# Mutating a nanobody against a DUF433 protein

The target is a DUF433 domain-containing protein from the Bacteroidota/Chlorobiota group, possibly a single domain of it: METSTEYKYIVKRADNKEPIIQGSRISVRDIIEQWKLGMSPEEIPNAFPHITLAQIFEALSYYQDNKDEIESFIEKNRVPERLIGTSLS

The starting binder is a nanobody (VHH): EVQLVESGGGLVQPGGSLRLSCVGSGRTSSIYSTGWYRQAPGQEPEFLARIVRDGSIKYADSVKGRFTISRDLAKSTVYLQMDYLKPEDTAVYYCNAITDEPNPSAWGQGTQVTVSS

Predicted structure:
Amino acid sequence: METSTEYKYIVKRADNKEPIIQGSRISVRDIIEQWKLGMSPEEIPNAFPHITLAQIFEALSYYQDNKDEIESFIEKNRVPERLIGTSLS
Amino acid sequence: EVQLVESGGGLVQPGGSLRLSCVGSGRTSSIYSTGWYRQAPGQEPEFLARIVRDGSIKYADSVKGRFTISRDLAKSTVYLQMDYLKPEDTAVYYCNAITDEPNPSAWGQGTQVTVSS
């Protein structure tokens, strides 16, 4: 019986199913983007309101097990940079 | 939502200086922290500096001592002063805001900095 081993801090956002930190608007994607851009796990909480180091480590663990999902969200949410000269289609 | 526009890029000789500006508009009171990043062609993006609402600042080791982040809260503007520029500083420079909005990450369009030797 293993149903009690799911992630403690991470839930799926109701509208688009993006993994987020429970009780915040901060997604696993947001955390991973900063980590990939060179911020250490100890530094990342300072960039975001009300995010703990424990939540950062769980987001990193989630990413390692769910890379395709998180990478998909990273690509989808670069849309503002890709909207130069295009419509919403 | 928050929109960011970078400016101040251009062509500069090695050893020169530039000051980049990141002007925020919209719900700028929602901004918790603002940072600077850069990406050169064929390179991975690189964190440079970040200033948090409480005034705390972090620099990447690669630019510490040469780059200075600052802000003017009345103008909703964050600056990156870049001194002693080198050809390897050539890149597109981006600012990023982390906000308390539903999509908390806002990016500007980028401004080109070219340091020619």
């Amino acid at each position: 019986m293993e149903t009690s081993t799911e992630y403690k801090y991470i839930v799926k956002r109701a509208d688009n199913k993006e993994p987020i930190i429970q009780g915040s608007r901060i997604s696993v994607r947001d955390i991973i983007e900063q980590w990939k851009l060179g911020m250490s796990p100890e530094e990342i909480p300072n960039a975001f309101p009300h995010i703990t180091l424990a939540q950062i480590f769980e987001a990193l663990s989630y990413y390692q097990d769910n890379k395709d999902e998180i990478e998909s969200f990273i690509e989808k949410n670069r849309v503002p940079e890709r909207l130069i000269g295009t419509s919403l289609s | 939502e928050v929109q960011l526009v970078e400016s101040g890029g251009g062509l500069v000789q090695p050893g020169g200086s530039l000051r980049l500006s990141c002007v925020g508009s919209g719900r700028t009171s929602s901004i918790y922290s603002t940072g600077w990043y850069r990406q050169a062609p064929g390179q991975e993006p690189e964190f440079l500096a970040r200033i948090v609402r409480d005034g705390s600042i972090k620099y990447a080791d690669s630019v510490k001592g040469r780059f200075t982040i600052s802000r003017d809260l009345a103008k909703s503007t964050v600056y990156l002063q870049m001194d002693y520029l080198k050809p390897e500083d050539t890149a597109v420079y981006y600012c990023n805001a982390i906000t308390d909005e539903p999509n908390p990450s806002a990016w500007g369009q980028g401004t080109q900095v070219t340091v020619s030797s």

The nanobody starts out with CDR1 and CDR2 against the target's E43 to P49 stretch, CDR3 beside the target's I26, D30 and F48, and framework residues around the target's Q34, L37 and M39. Numbering is sequential along each chain and follows no antibody scheme.

The structures and binding effects here all come from a prediction model, so they are presumably reasonable guesses, but none is measured. Each variant mutates the binder and is compared with the template, the best design up to that point.

## P104D

What happens when a CDR3 proline becomes aspartate?

Predicted affinity decreases, and the template stays. P104 rests against the target's I26 and D30, whereas the variant has no reliable pose. A carboxylate could repel D30 and would be a poor partner for the hydrophobic I26.

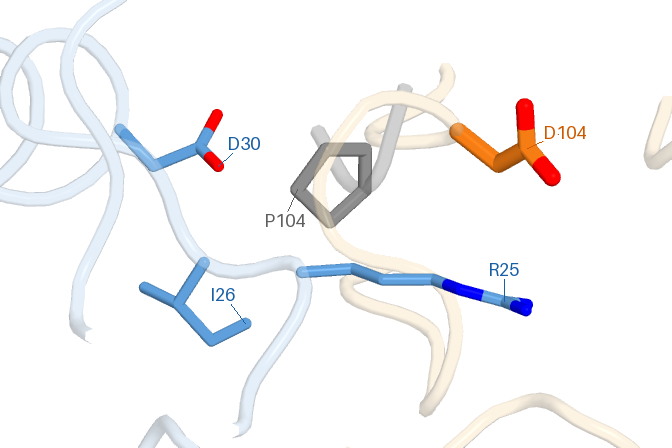
P104D beside target R25, I26 and D30, with the old side chain gray, the new one orange and target residues blue. Here and below, any dashes link polar atoms that lie close in one sampled model; the text follows the consensus of the predictions, so the two can differ.

## K58S

How does shortening a CDR2 lysine to serine affect the design?

The rank is essentially unchanged, so the template keeps K58. The lysine lies against the target's E43, while serine makes no lasting contact. Despite the opposite charges, this pairing seems to contribute little.

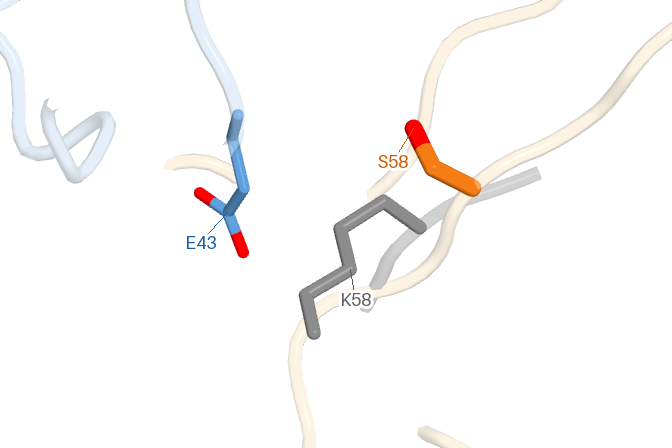
K58S with target E43.

## S33D and N96S

What follows from aspartate in CDR1 together with serine in CDR3?

The variant ranks far lower and is dropped. S33 sits against the target's A47 and hydrogen-bonds to its backbone, while N96 only grazes the target's Q34. The model cannot place the variant with confidence. A charge so near the target backbone may be costly, but either mutation could be responsible.

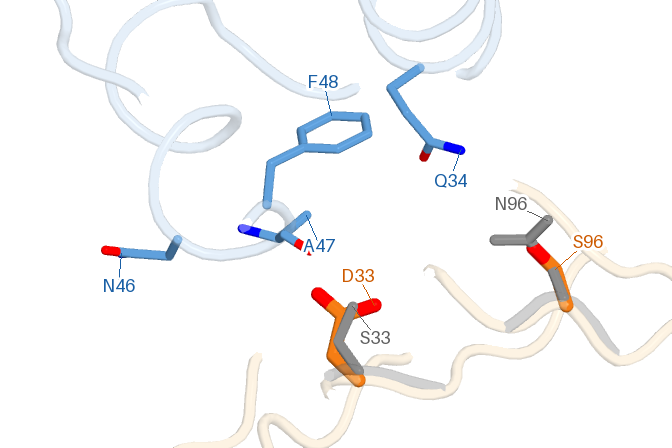
S33D and N96S laid onto the template's pose, with target Q34, N46, A47 and F48.

## V52T

What is the effect of exchanging valine for threonine in CDR2?

Predicted affinity increases, and this variant becomes the template. Both side chains lie against the target's N46, so the contacts do not explain the gain. Threonine keeps valine's branched shape and adds a hydroxyl, which may suit a polar neighbor.

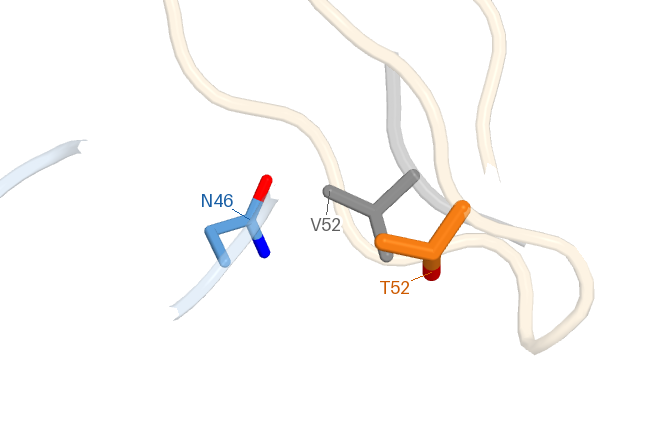
V52T with target N46.

## R50Q and S56H

How does CDR2 respond to glutamine at 50 and histidine at 56?

This is a much poorer predicted binder, and neither mutation is kept. In the template, R50 leans on the target's A47 and S56 brushes the target's N46. The variant has no dependable pose. Lost packing at 50 and added bulk at 56 are both possible causes.

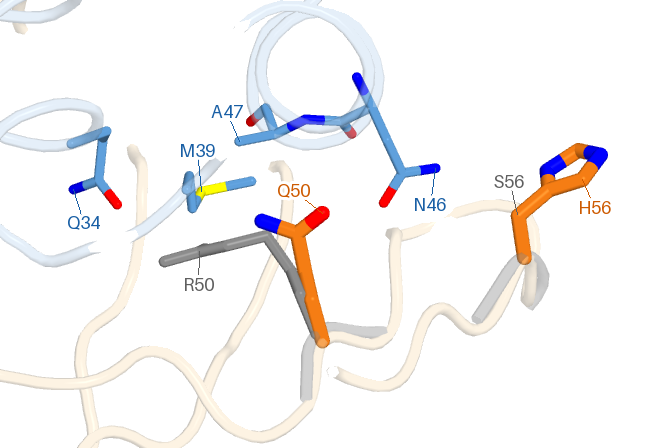
R50Q and S56H laid onto the template's pose, with target Q34, M39, N46 and A47.

## S33H

What does histidine do in place of the CDR1 serine?

Predicted affinity decreases sharply, so S33 stays. Serine's packing and hydrogen bond with the target's A47 give way to an uncertain pose. This single mutation shows that position 33 is sensitive, probably because only a small side chain fits so close to the target backbone.

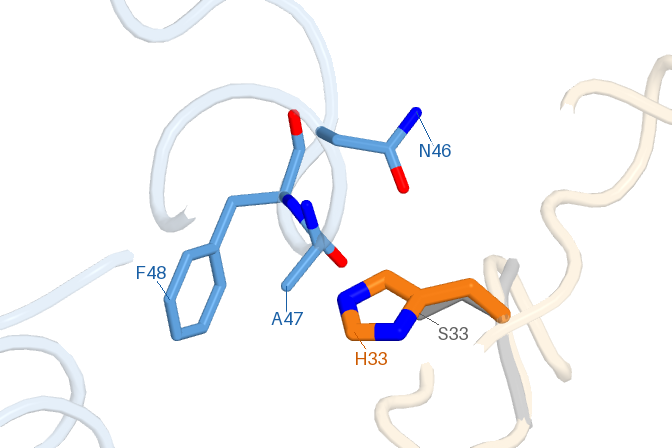
S33H laid onto the template's pose, with target N46, A47 and F48.

## P104A

How does alanine compare with proline in CDR3?

The variant ranks lower and is set aside. In this template P104 packs against the target's D30, whereas alanine only skims I26 and D30. Since alanine is neutral, charge cannot be the whole story at this position. Proline probably supplies both a close fit and a constraint on the loop's shape.

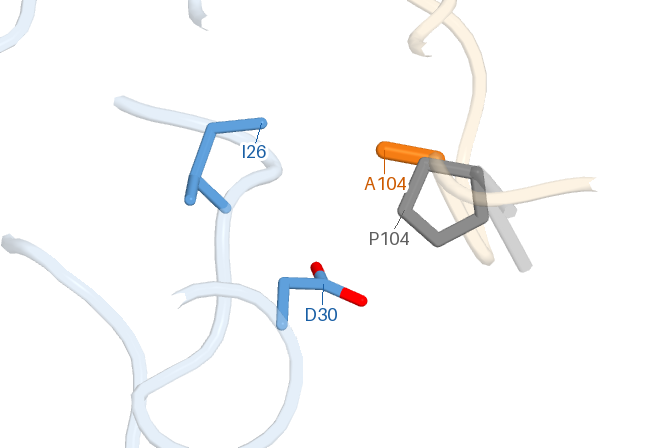
P104A with target I26 and D30.

## D100E and P102W

What comes of a longer acid and a tryptophan in CDR3?

The result is a better predicted binder and the new template. D100 has a backbone hydrogen bond to the target's R25, while E100 instead lies against the target's P49. P102 hardly reaches the target's R13 and R25, but W102 packs against both and against I20. The binder's N103 also gains a hydrogen bond to the target's R29.

An indole ring suits such a patch, offering a broad face to isoleucine and arginine side chains. This variant alone cannot divide the credit between the mutations.

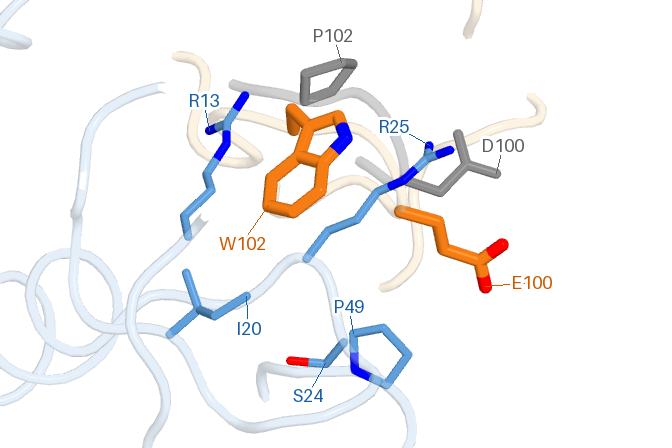
P102W and D100E with target R13, I20, S24, R25 and P49.

## K58S with the altered CDR3

How does serine at 58 fare in this background?

Predicted affinity holds about steady, and the template is retained. K58 now only brushes the target's N46, and serine has no consistent partner. The binder's F47 also loses its packing on the target's G38, at no evident cost.

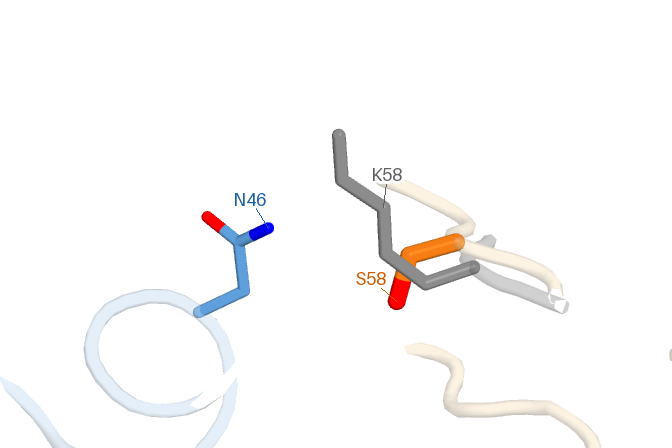
K58S with target N46.

## E101D and P104Y

What if CDR3 takes a shorter acid and a tyrosine?

The variant ranks much lower and goes no further. E101 forms a salt bridge with the target's R25, and P104 sits against the target's D30, but the variant cannot be positioned reliably. Aspartate may fall short of the arginine, and tyrosine may crowd or reshape the loop. The other losses at 104 make that position a suspect without clearing E101D.

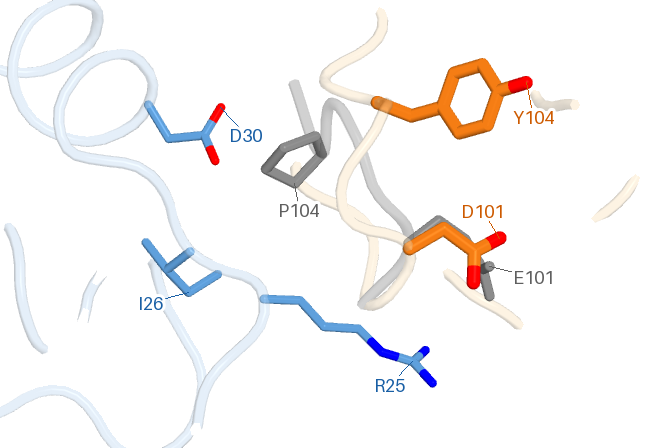
P104Y and E101D with target R25, I26 and D30.

## K58S and E100D

What happens when serine at 58 accompanies a return to aspartate at 100?

The two designs rank about level, so the template stands. Position 58 gives up its faint contact with the target's N46. Position 100 goes from packing on the target's P49 to grazing R25 and P49. Because K58S alone makes little difference, either acid seems acceptable at 100, which points to P102W as the main source of the earlier CDR3 gain.

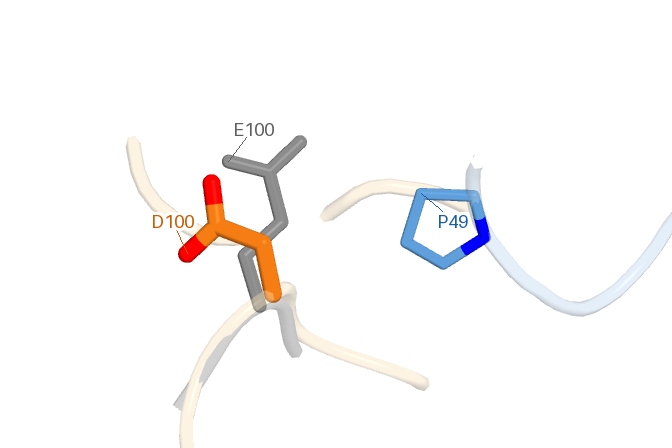
E100D with target P49.

## Y32H and S33Y

How does CDR1 fare with histidine and tyrosine side by side?

Predicted affinity decreases steeply, and both mutations are discarded. Y32 covers the target's A47, F48 and P49, and S33 hydrogen-bonds to the A47 backbone. No trustworthy pose emerges for the variant. Tyrosine at 33 fits the crowding explanation offered for S33H, though the smaller ring at 32 may also matter.

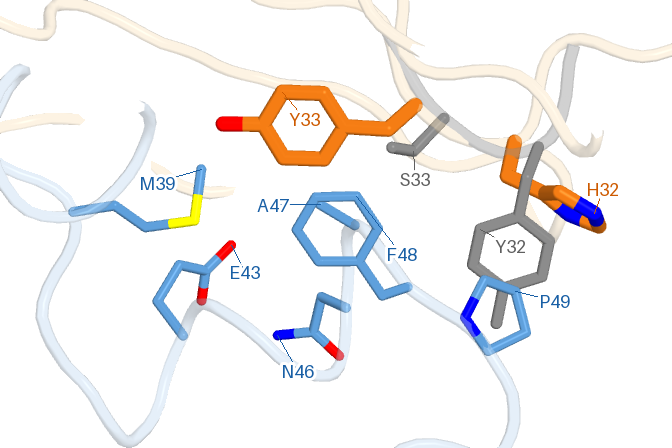
Y32H and S33Y with target M39, E43, N46, A47, F48 and P49.

## Y32W and Y59N

What do tryptophan in CDR1 and asparagine in CDR2 do together?

This variant ranks higher and takes over as the template. Where Y32 packs on the target's A47, F48 and P49, W32 packs on F48, P49 and H50 and hydrogen-bonds to the backbone of N46 and F48. Position 59 has only a glancing contact with the target's E43, before and after. The larger ring and its NH donor offer the likelier explanation, but neither mutation is tested alone.

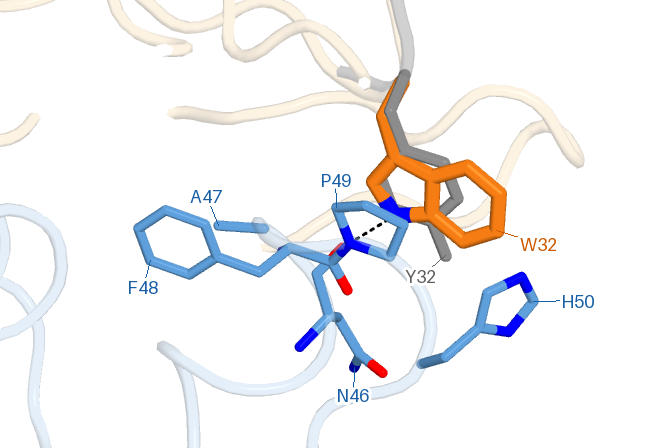
Y32W with target N46, A47, F48, P49 and H50.

## N103F

What is the consequence of replacing a CDR3 asparagine with phenylalanine?

The variant is a far poorer predicted binder, so N103 remains. Its hydrogen bond to the target's R29 disappears, and phenylalanine finds no stable contact. The binder's E101 loses its salt bridge to R25, W102 leaves I20, and W107 leaves P80. New contacts from the binder's W32 to A47 and from its E100 backbone to R25 do not compensate. The asparagine may help position the whole loop.

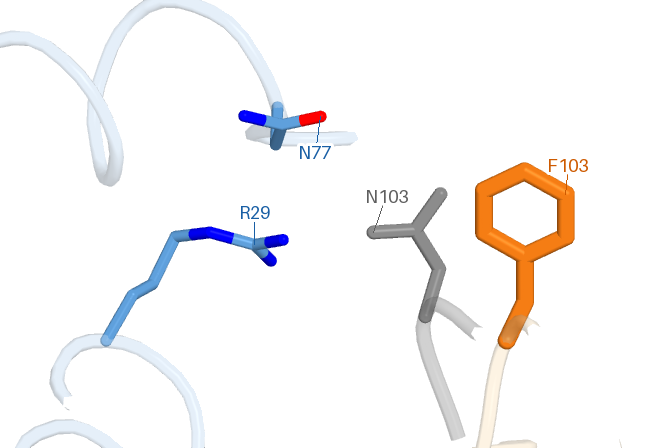
N103F with target R29 and N77.

## R50S

What happens when the CDR2 arginine becomes serine?

Predicted affinity decreases greatly, leaving the template as it is. R50 packs against the target's A47, and with serine the binding pose becomes uncertain. A short side chain may leave a gap here, consistent with the loss in the variant containing R50Q.

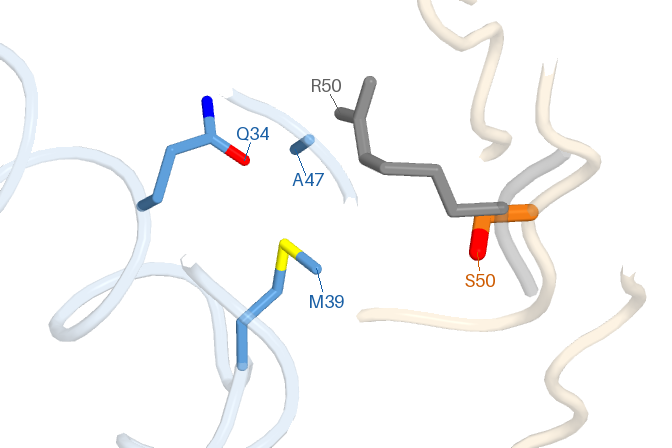
R50S with target Q34, M39 and A47.

## R50Y

What happens when the same arginine becomes tyrosine?

The variant ranks higher and replaces the template. Y50 keeps arginine's contact with the target's A47, adds packing on M39 and N46, and hydrogen-bonds to the E43 backbone. Elsewhere, the binder's Q39 gains a hydrogen bond to the target's L83 backbone, and the binder's I98 packs on the target's Q34 and A47. Taken with serine and glutamine, this suggests that position 50 needs bulk and reach more than positive charge.

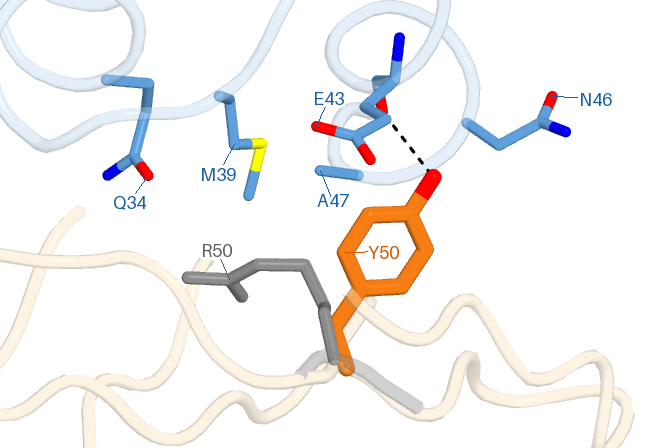
R50Y with target Q34, M39, E43, N46 and A47.

## What the target wants

The best design overall carries Y32W, R50Y, V52T, Y59N, D100E and P102W. It ranks far higher than the start and has a confidently predicted interface.

Its sequence is: EVQLVESGGGLVQPGGSLRLSCVGSGRTSSIWSTGWYRQAPGQEPEFLAYITRDGSIKNADSVKGRFTISRDLAKSTVYLQMDYLKPEDTAVYYCNAITEEWNPSAWGQGTQVTVSS

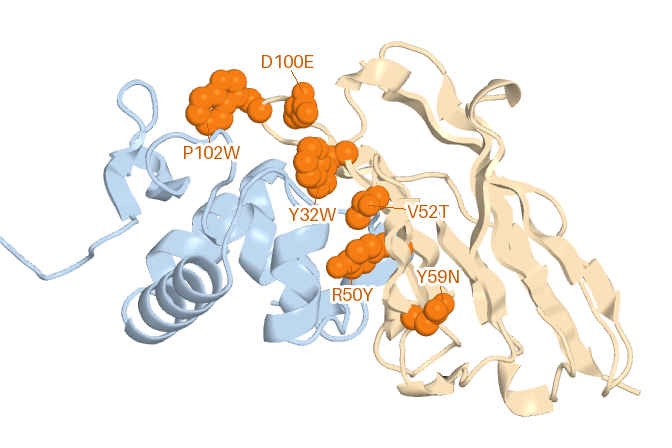
The final complex, with the target pale blue, the binder pale orange and side chains that differ from the start as orange spheres.

The predictions favor large aromatics with hydrogen-bond donors along the target's E43 to H50 stretch, supplied by the binder's W32 and Y50. Beside them, they favor a small serine at 33 against the target's A47 backbone and threonine at 52 against N46.

In CDR3, they favor tryptophan at 102 on the target's R13, I20 and R25, asparagine at 103 for R29, and proline at 104 against I26 and D30. The binder's E101 pairs with R25, though it is never changed alone. Positions 58 and 100 tolerate the alternatives tried.

The binder's framework, untested at these positions, completes the modelled interface. Its Y37, P45, F47 and W107 surround the target's L37, while its Q39, Y94, G108 and Q109 meet the target around R82 and L83.

The predictions argue against bulk, and possibly charge, at binder position 33, against shrinking 50, against phenylalanine at 103, and against replacing the proline at 104.